A glycine at the start of a short loop between two helices was the most distinctive residue of this site, since it presented backbone where its neighbours presented side chains. The target was a helix-turn-helix protein from Williamsia limnetica, and the starting design was a helical minibinder of 74 residues.

Target sequence: MRGFDREALTAARERKQWSPARLAREAQIGLSTIRSWEAGTRAPEPDNLAKVAGVLGVSMDALISPRPGGPTLADRRILVGLTQPQLGLRTGLSTTSIGALERAEIRLTEERARRIAEALQLTVAEVNDAYRAARQRADDVP

Starting binder: SDAKDRIAADFFDSVESAIASGKSGEELLDLFEKKYADRVREVLRNPSLVSAEEIAAFQKRADALFPRIVRLQQ

Predicted structure:
């Protein structure tokens, strides 16, 4: 995932005086997985990172660097701790539709915006802003 | 088991019938999303009805139809 801050993860774990092995047990995540995240060789999935944030008592905001220019829909989903299939189940949209919306490849209709807003606990305006942020980035890529 | 089979069959039959009848554009995408949402709502209302594997298989099979639907919007 984009924006994962491995050093913030290590700092939060060390503030609790937990070993990586202790964190792995408390979050029910493999030890090699925790070590790979802190080493920077693998990035977490949002749902697994949310489990880790929960047992460390920190918000997802503490473990994810802000995107310059504001968050996209993908950033908003990640901050809630959901994978694309999980957001699909919450919204009644297919996983491919979620991905296409996050890349601004299909229109964000009023109905799709309302479903996403409810699932992410955002306003429709915030969902529209996040969609436009992804659309603007796609237009700016050379 | 009969209820979950019927709901999944209704989704795929409805979407395939709409494609076969020449439905396209927003109407086809709206049907797909409505029927997909109906299936998801039933799964969430009755979580013991389907396994996690069955949910994932439904999502994957429905996702395989999506490229056809997007092409037909053109």
């Amino acid at each position: 995932m984009r924006g994962f801050d491995r050093e913030a993860l290590t700092a939060a774990r060390e503030r609790k005086q937990w070993s990586p092995a202790r964190l792995a047990r408390e979050a029910q995540i493999g030890l090699s997985t925790i070590r790979s995240w802190e080493a920077g060789t693998r990035a977490p999935e949002p749902d697994n990172l949310a489990k880790v944030a929960g047992v460390l008592g920190v918000s997802m905001d503490a473990l994810i660097s802000p995107r310059p220019g504001g968050p996209t829909l993908a950033d908003r989903r990640i901050l809630v701790g959901l994978t694309q299939p999980q957001l699909g189940l919450r919204t009644g949209l297919s996983t491919t539709s979620i991905g296409a919306l996050e890349r601004a490849e299909i229109r964000l209709t009023e109905e799709r915006a309302r479903r996403i807003a409810e699932a992410l606990q955002l306003t429709v305006a915030e969902v529209n802003d996040a969609y436009r942020a992804a659309r603007q980035r796609a237009d700016d890529v050379p | 088991s009969d209820a979950k089979d019927r709901i999944a069959a209704d989704f795929f039959d409805s979407v395939e019938s709409a494609i076969a009848s020449g439905k396209s554009g927003e109407e086809l995408l709206d049907l797909f999303e409505k029927k997909y949402a109906d299936r998801v709502r039933e799964v969430l209302r009755n979580p013991s009805l389907v396994s996690a594997e069955e949910i994932a298989a439904f999502q994957k099979r429905a996702d395989a139809l999506f490229p056809r639907i997007v092409r037909l919007q053109q």

Every structure and every effect on binding here was computed, not measured.

The target's loop comprised G92, L93 and S94, with P85 and L89 on the preceding helix, T95, T96 and S97 on the following one, and R112 nearby. The binder faced it with helix 2 (L29, F32, E33, Y36, A37, V40) and helix 3 (I55, Q59, D63, F66). Each round mutated the working design, meaning the best binder so far.

Round 1 tried Q59D on helix 3, and the variant, modelled in complex with the target, was seemingly a weaker binder. Q59 had hydrogen-bonded to the backbone of target P85 and rested against L89, whereas the variant had no dependable bound structure. Aspartate is shorter and cannot donate a hydrogen bond to a backbone carbonyl, which probably mattered. Q59 stayed.

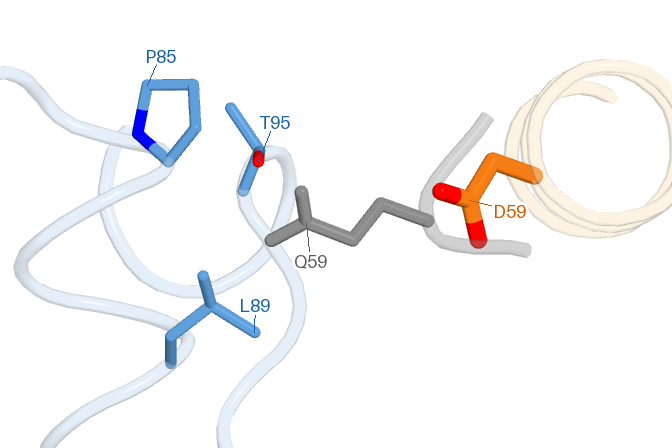
Q59D near target P85, L89 and T95, with the old side chain in gray, the new one in orange and target residues in blue. Dashes in these pictures mark polar contacts in a single prediction; the description keeps to bonds found in a majority of the models.

With F66K in round 2, the complex was predicted to form less readily. F66, further along helix 3, had covered target T96 and S97, but with lysine the binder could not be placed reliably. A flexible, charged side chain was presumably a poor substitute for that nonpolar cover, and the mutation was dropped.

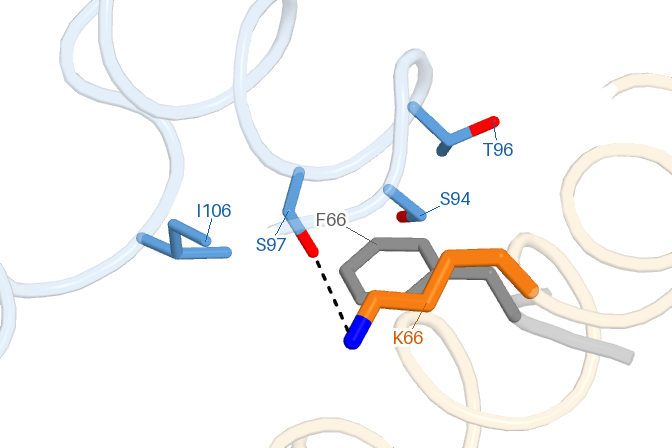
F66K beside target S94, T96, S97 and I106.

In round 3, E33Y was predicted to weaken binding. From helix 2, E33 had leaned on target L93 and formed a salt bridge with R112. Tyrosine offers packing surface but no negative charge, which may be why the docking became uncertain. Glutamate was retained.

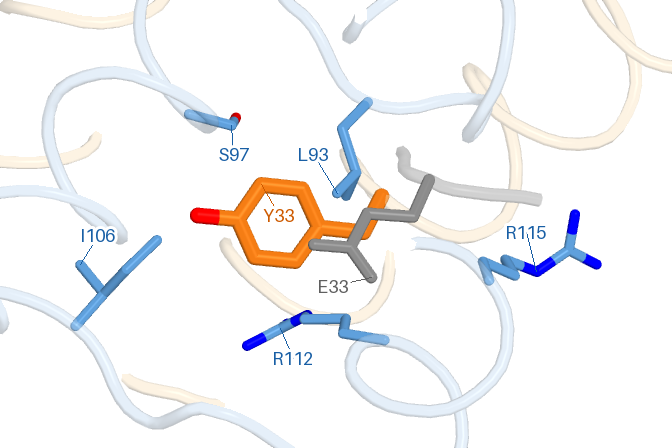
E33Y among target L93, S97, I106, R112 and R115.

Round 4 was a pass at Q59S, which seemed to hurt modelled binding. No convincing complex emerged. Serine can donate a hydrogen bond, but it was likely too short to reach the target's P85 backbone or lie against L89 as glutamine had. It was set aside.

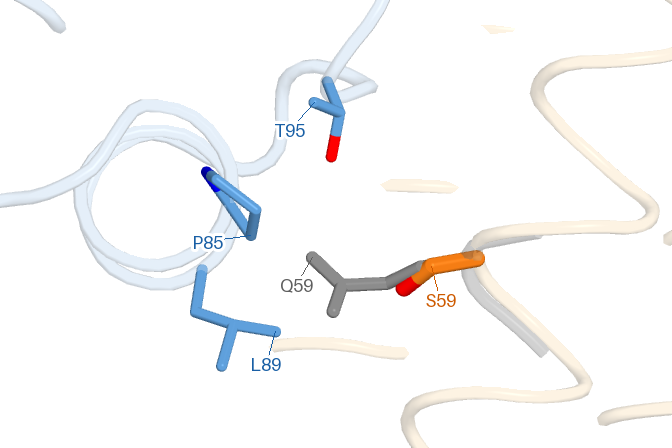
Q59S laid onto the earlier design's pose, near target P85, L89 and T95.

The sequence containing E33S, in round 5, was predicted to bind more loosely. Its position on the target was unresolved. Serine lacked both the charge that had paired with target R112 and the length that had reached L93, so either loss could have contributed. The starting sequence remained the working design.

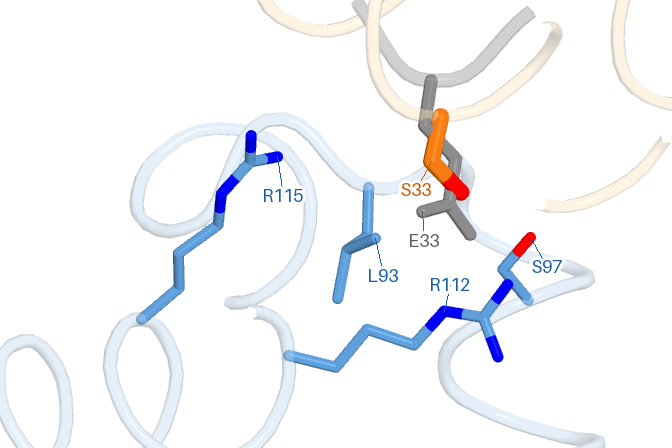
E33S with target L93, S97, R112 and R115.

Round 6 put E33R in the binder, which weakened computed binding. Arginine had ample length, but it put a positive charge where glutamate had paired with target R112, with R115 also close. Repulsion was a plausible reason that no settled arrangement appeared, and the mutation was discarded.

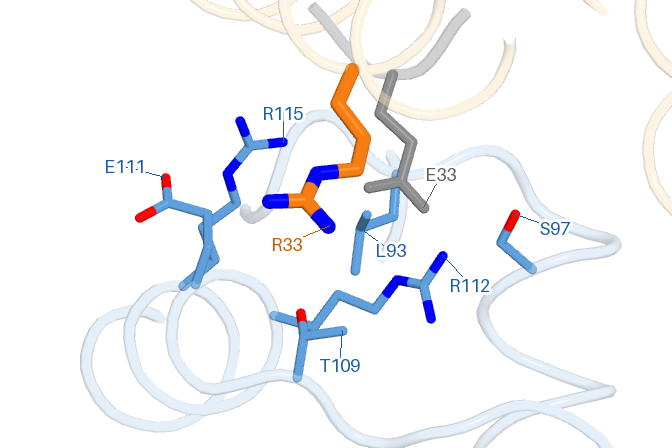
E33R laid onto the earlier design's pose, with target residues including L93, E111, R112 and R115.

The P67N variant of round 7, modelled with the target, appeared to be a stronger binder. P67 had made no lasting contact, and asparagine only grazed target T96. That seemed a thin explanation alone. Proline lacks a backbone NH and tends to distort helices, so removing it may have steadied helix 3 near the binder's D63 and F66. P67N entered the working design.

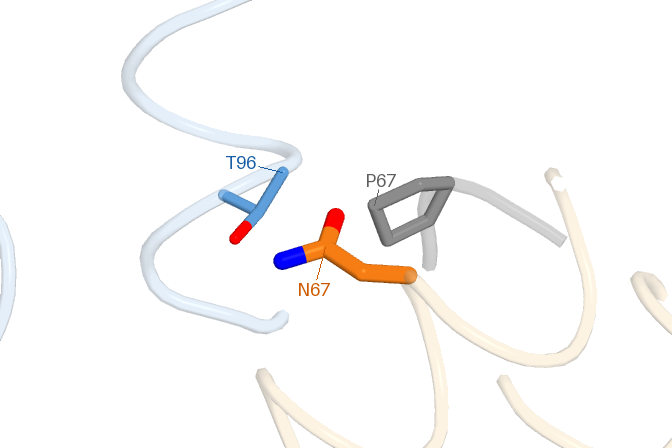
P67N next to target T96.

With Q59M in round 8, the complex was predicted to form far less readily. No binding mode could be trusted. Methionine is about as long as glutamine and could in principle pack against target L89, but it cannot donate the hydrogen bond to P85. This suggested that the amide mattered beyond its bulk, and Q59 was kept.

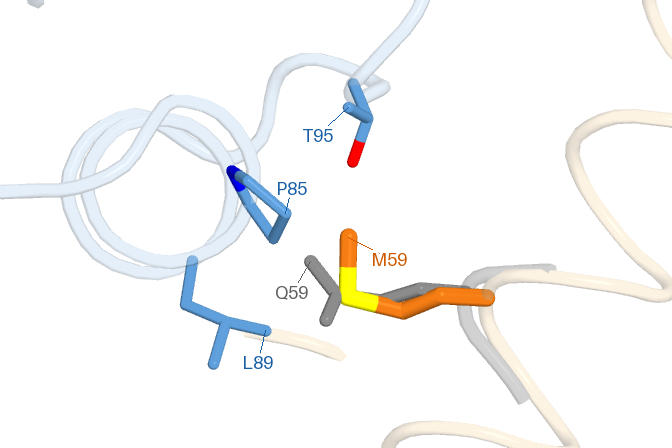
Q59M laid onto the earlier design's pose, beside target P85, L89 and T95.

In round 9, A37N was predicted to weaken binding greatly. The methyl group of A37, on helix 2, had sat against target G92, while the asparagine variant found no well-defined fit. Alanine facing glycine lets two backbones approach closely, probably leaving little room for a larger, polar group. Alanine stayed.

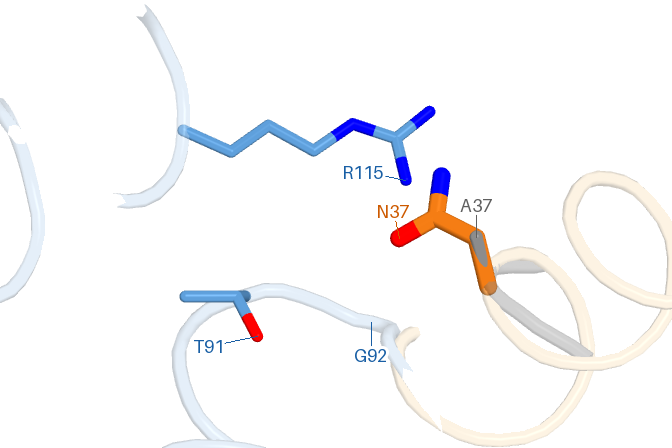
A37N facing target T91, G92 and R115.

Round 10 tried D63I, which seemed to hurt predicted binding badly. From helix 3, D63 had packed against target T95 and T96, hydrogen-bonding to both backbones and to the T96 side chain. These threonines lay at the start of a helix, where free backbone NH groups suit a carboxylate. Isoleucine cannot accept such bonds, which likely explained the lack of a reliable complex. It was rejected.

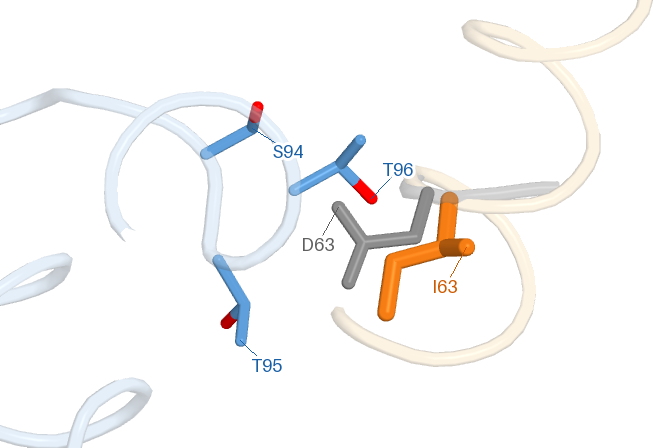
D63I laid onto the earlier design's pose, near target S94, T95 and T96.

The sequence containing E33N, in round 11, was computed to bind far more loosely. The contacts with target L93 and R112 gave way to an uncertain placement. Asparagine is polar but neutral and shorter than glutamate, so polarity alone apparently did not satisfy this position. E33 remained.

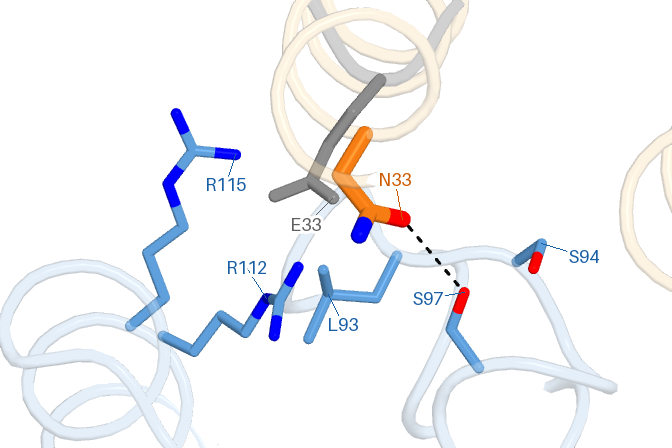
E33N among target L93, S94, S97, R112 and R115.

Round 12 introduced L44F into the binder, weakening predicted binding. L44, toward the end of helix 2, had only brushed target L89, and phenylalanine packed against it more fully. The contacts therefore did not explain the loss, though they showed that added packing need not improve a design. Leucine was kept.

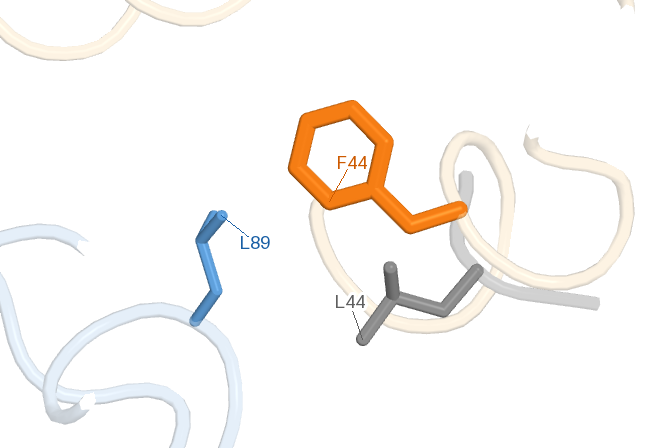
L44F beside target L89.

Round 13's Y36F/D63N variant, modelled in the complex, was seemingly a much weaker binder. Y36 on helix 2 had lain across target G92, L93 and S94, and D63 had engaged T95 and T96, but the double mutant had no clear docking position. One mutation removed a hydroxyl and the other a charge. Neither was tested alone, so the blame could not be divided, and both were dropped.

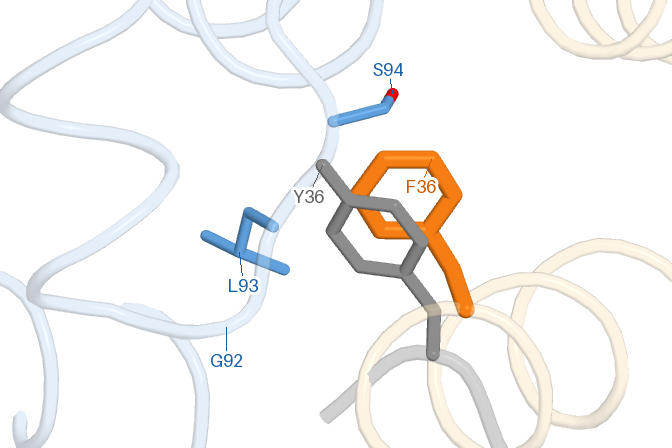
Y36F against target G92, L93 and S94.

With V70L in round 14, the complex was predicted to form more readily. Neither side chain at this helix 3 position touched the target consistently, so the contacts offered no explanation. Leucine favors helices more than the beta-branched valine does, and may have stabilized the binder itself. V70L joined P67N in the working design.

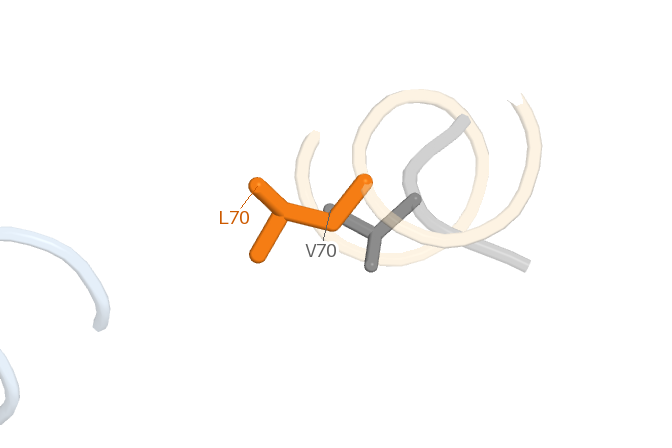
V70L, with no target residue close enough to be drawn.

In round 15, Q59K was predicted to weaken binding sharply. Lysine has length and can donate hydrogen bonds, yet no credible complex resulted. Its charged tip was perhaps too costly to bury beside target P85 and L89, where the neutral amide had fitted. The mutation was discarded.

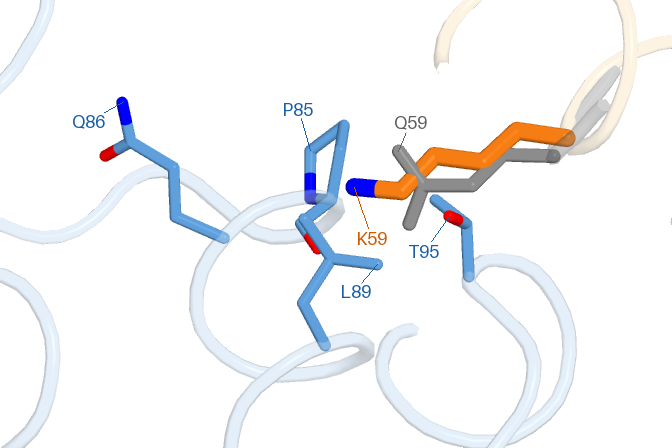
Q59K laid onto the earlier design's pose, near target P85, Q86, L89 and T95.

Round 16 was a pass at D63H, which seemed to hurt computed binding severely. The bound arrangement became ill-defined. A bulkier, mostly neutral ring probably could not reproduce aspartate's hydrogen bonds to the target's T95 and T96 backbone and T96 hydroxyl. D63 stayed.

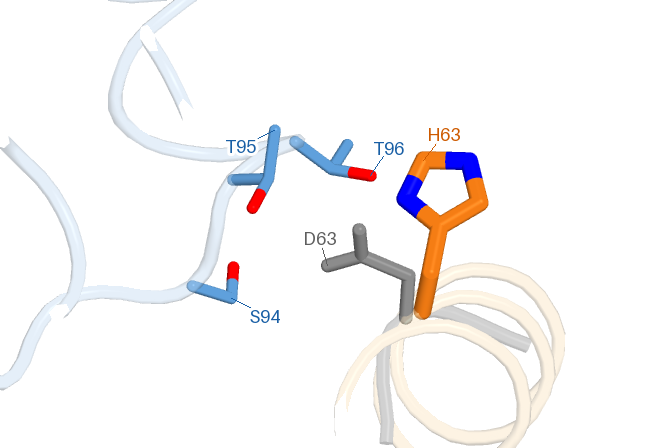
D63H laid onto the earlier design's pose, beside target S94, T95 and T96.

The sequence containing F66L, in round 17, was predicted to bind more tightly. By then F66 was packing only against target T96. Leucine preserved that contact, while binder V40 gained one with target G92. Taken with the lysine result, this suggested that position 66 needed nonpolar surface but no aromatic ring, and the smaller side chain may have let the helices seat better. F66L was carried forward.

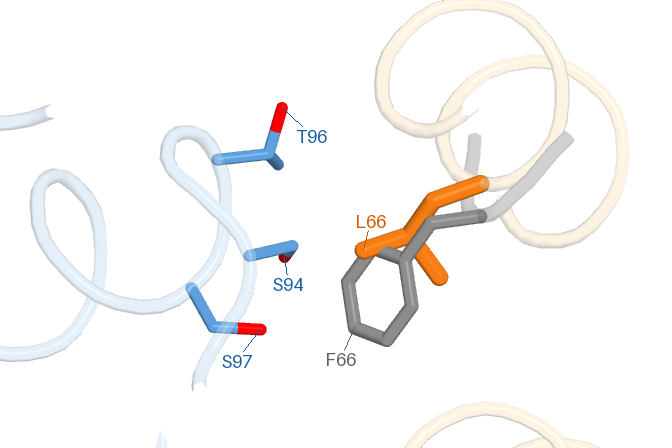
F66L near target S94, T96 and S97.

Round 18 put D2E/R39A in the binder, which strengthened predicted binding. Neither position 2 on helix 1 nor position 39 on helix 2 had a persistent target contact before or after, and binder V40 lost its contact with target G92, so the interface did not account for the gain. Better helix formation, or less positive charge facing an arginine-bearing site, might have helped, but neither mutation could be credited alone. Both entered the working design.

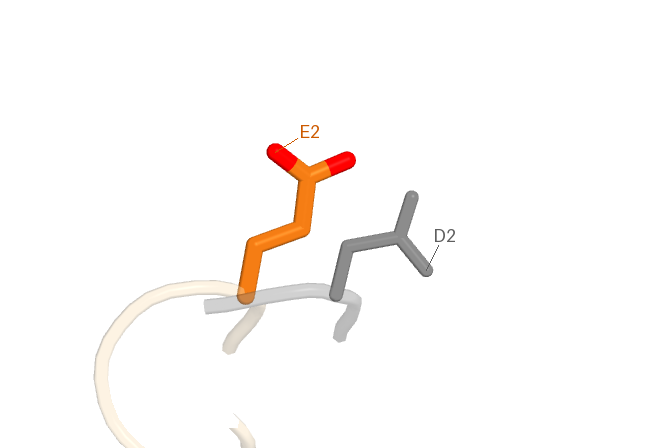
D2E, with no target residue near enough to be drawn.

The E33W/V40L variant of round 19, modelled with the target, was seemingly a far weaker binder. It sat in a different pose. E33's salt bridge to target R112 was gone, and tryptophan lay against G88, L89, L93 and S94. Where V40 had packed against target L89, leucine merely skimmed L89, R90, T91 and G92. The lost charge pair fitted the earlier results at position 33, although V40L could also have contributed. Neither mutation was kept.

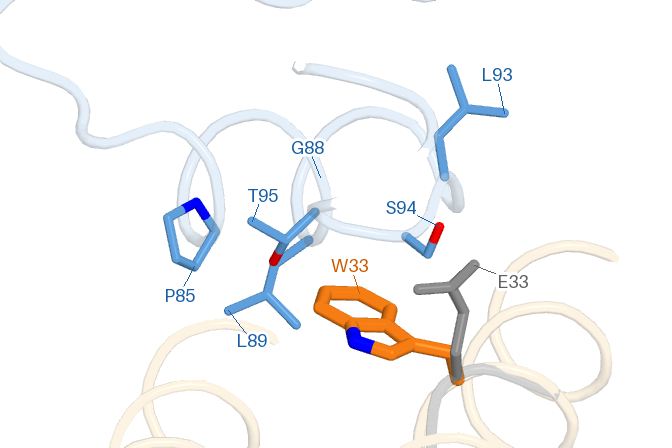
E33W with the old binder laid onto the new pose, among target P85, G88, L89, L93, S94 and T95.

The best design overall was the one from round 18, carrying D2E/R39A/F66L/P67N/V70L. It was predicted to bind far better than the starting sequence, with a well-defined modelled interface.

Final binder: SEAKDRIAADFFDSVESAIASGKSGEELLDLFEKKYADAVREVLRNPSLVSAEEIAAFQKRADALLNRILRLQQ

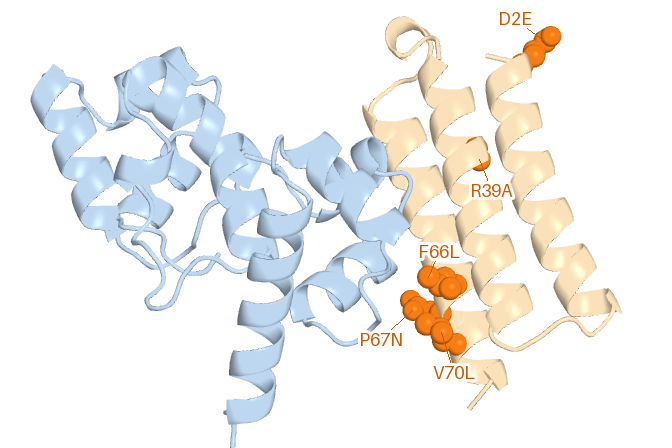
The whole final complex, with the target in pale blue, the binder in pale orange and side chains that differ from the start as orange spheres.

For this target, the predictions favored three polar anchors on the binder: glutamate at 33 to pair with target R112 and rest on L93, glutamine at 59 to hydrogen-bond to the P85 backbone, and aspartate at 63 to meet the backbone and hydroxyl of T96. Between them, binder Y36 covered the target's loop and a small A37 fitted against G92, while binder V40, L44 and I55 gathered around target L89. At binder position 66, leucine was preferred over phenylalanine, and phenylalanine over lysine, for packing against target T96.

The predictions disfavored every variant that replaced an anchor, as well as asparagine at 37 and a larger ring at 44. They favored leaving that central arrangement intact and making helix-friendly mutations at its edge or away from it, such as removing the proline from helix 3.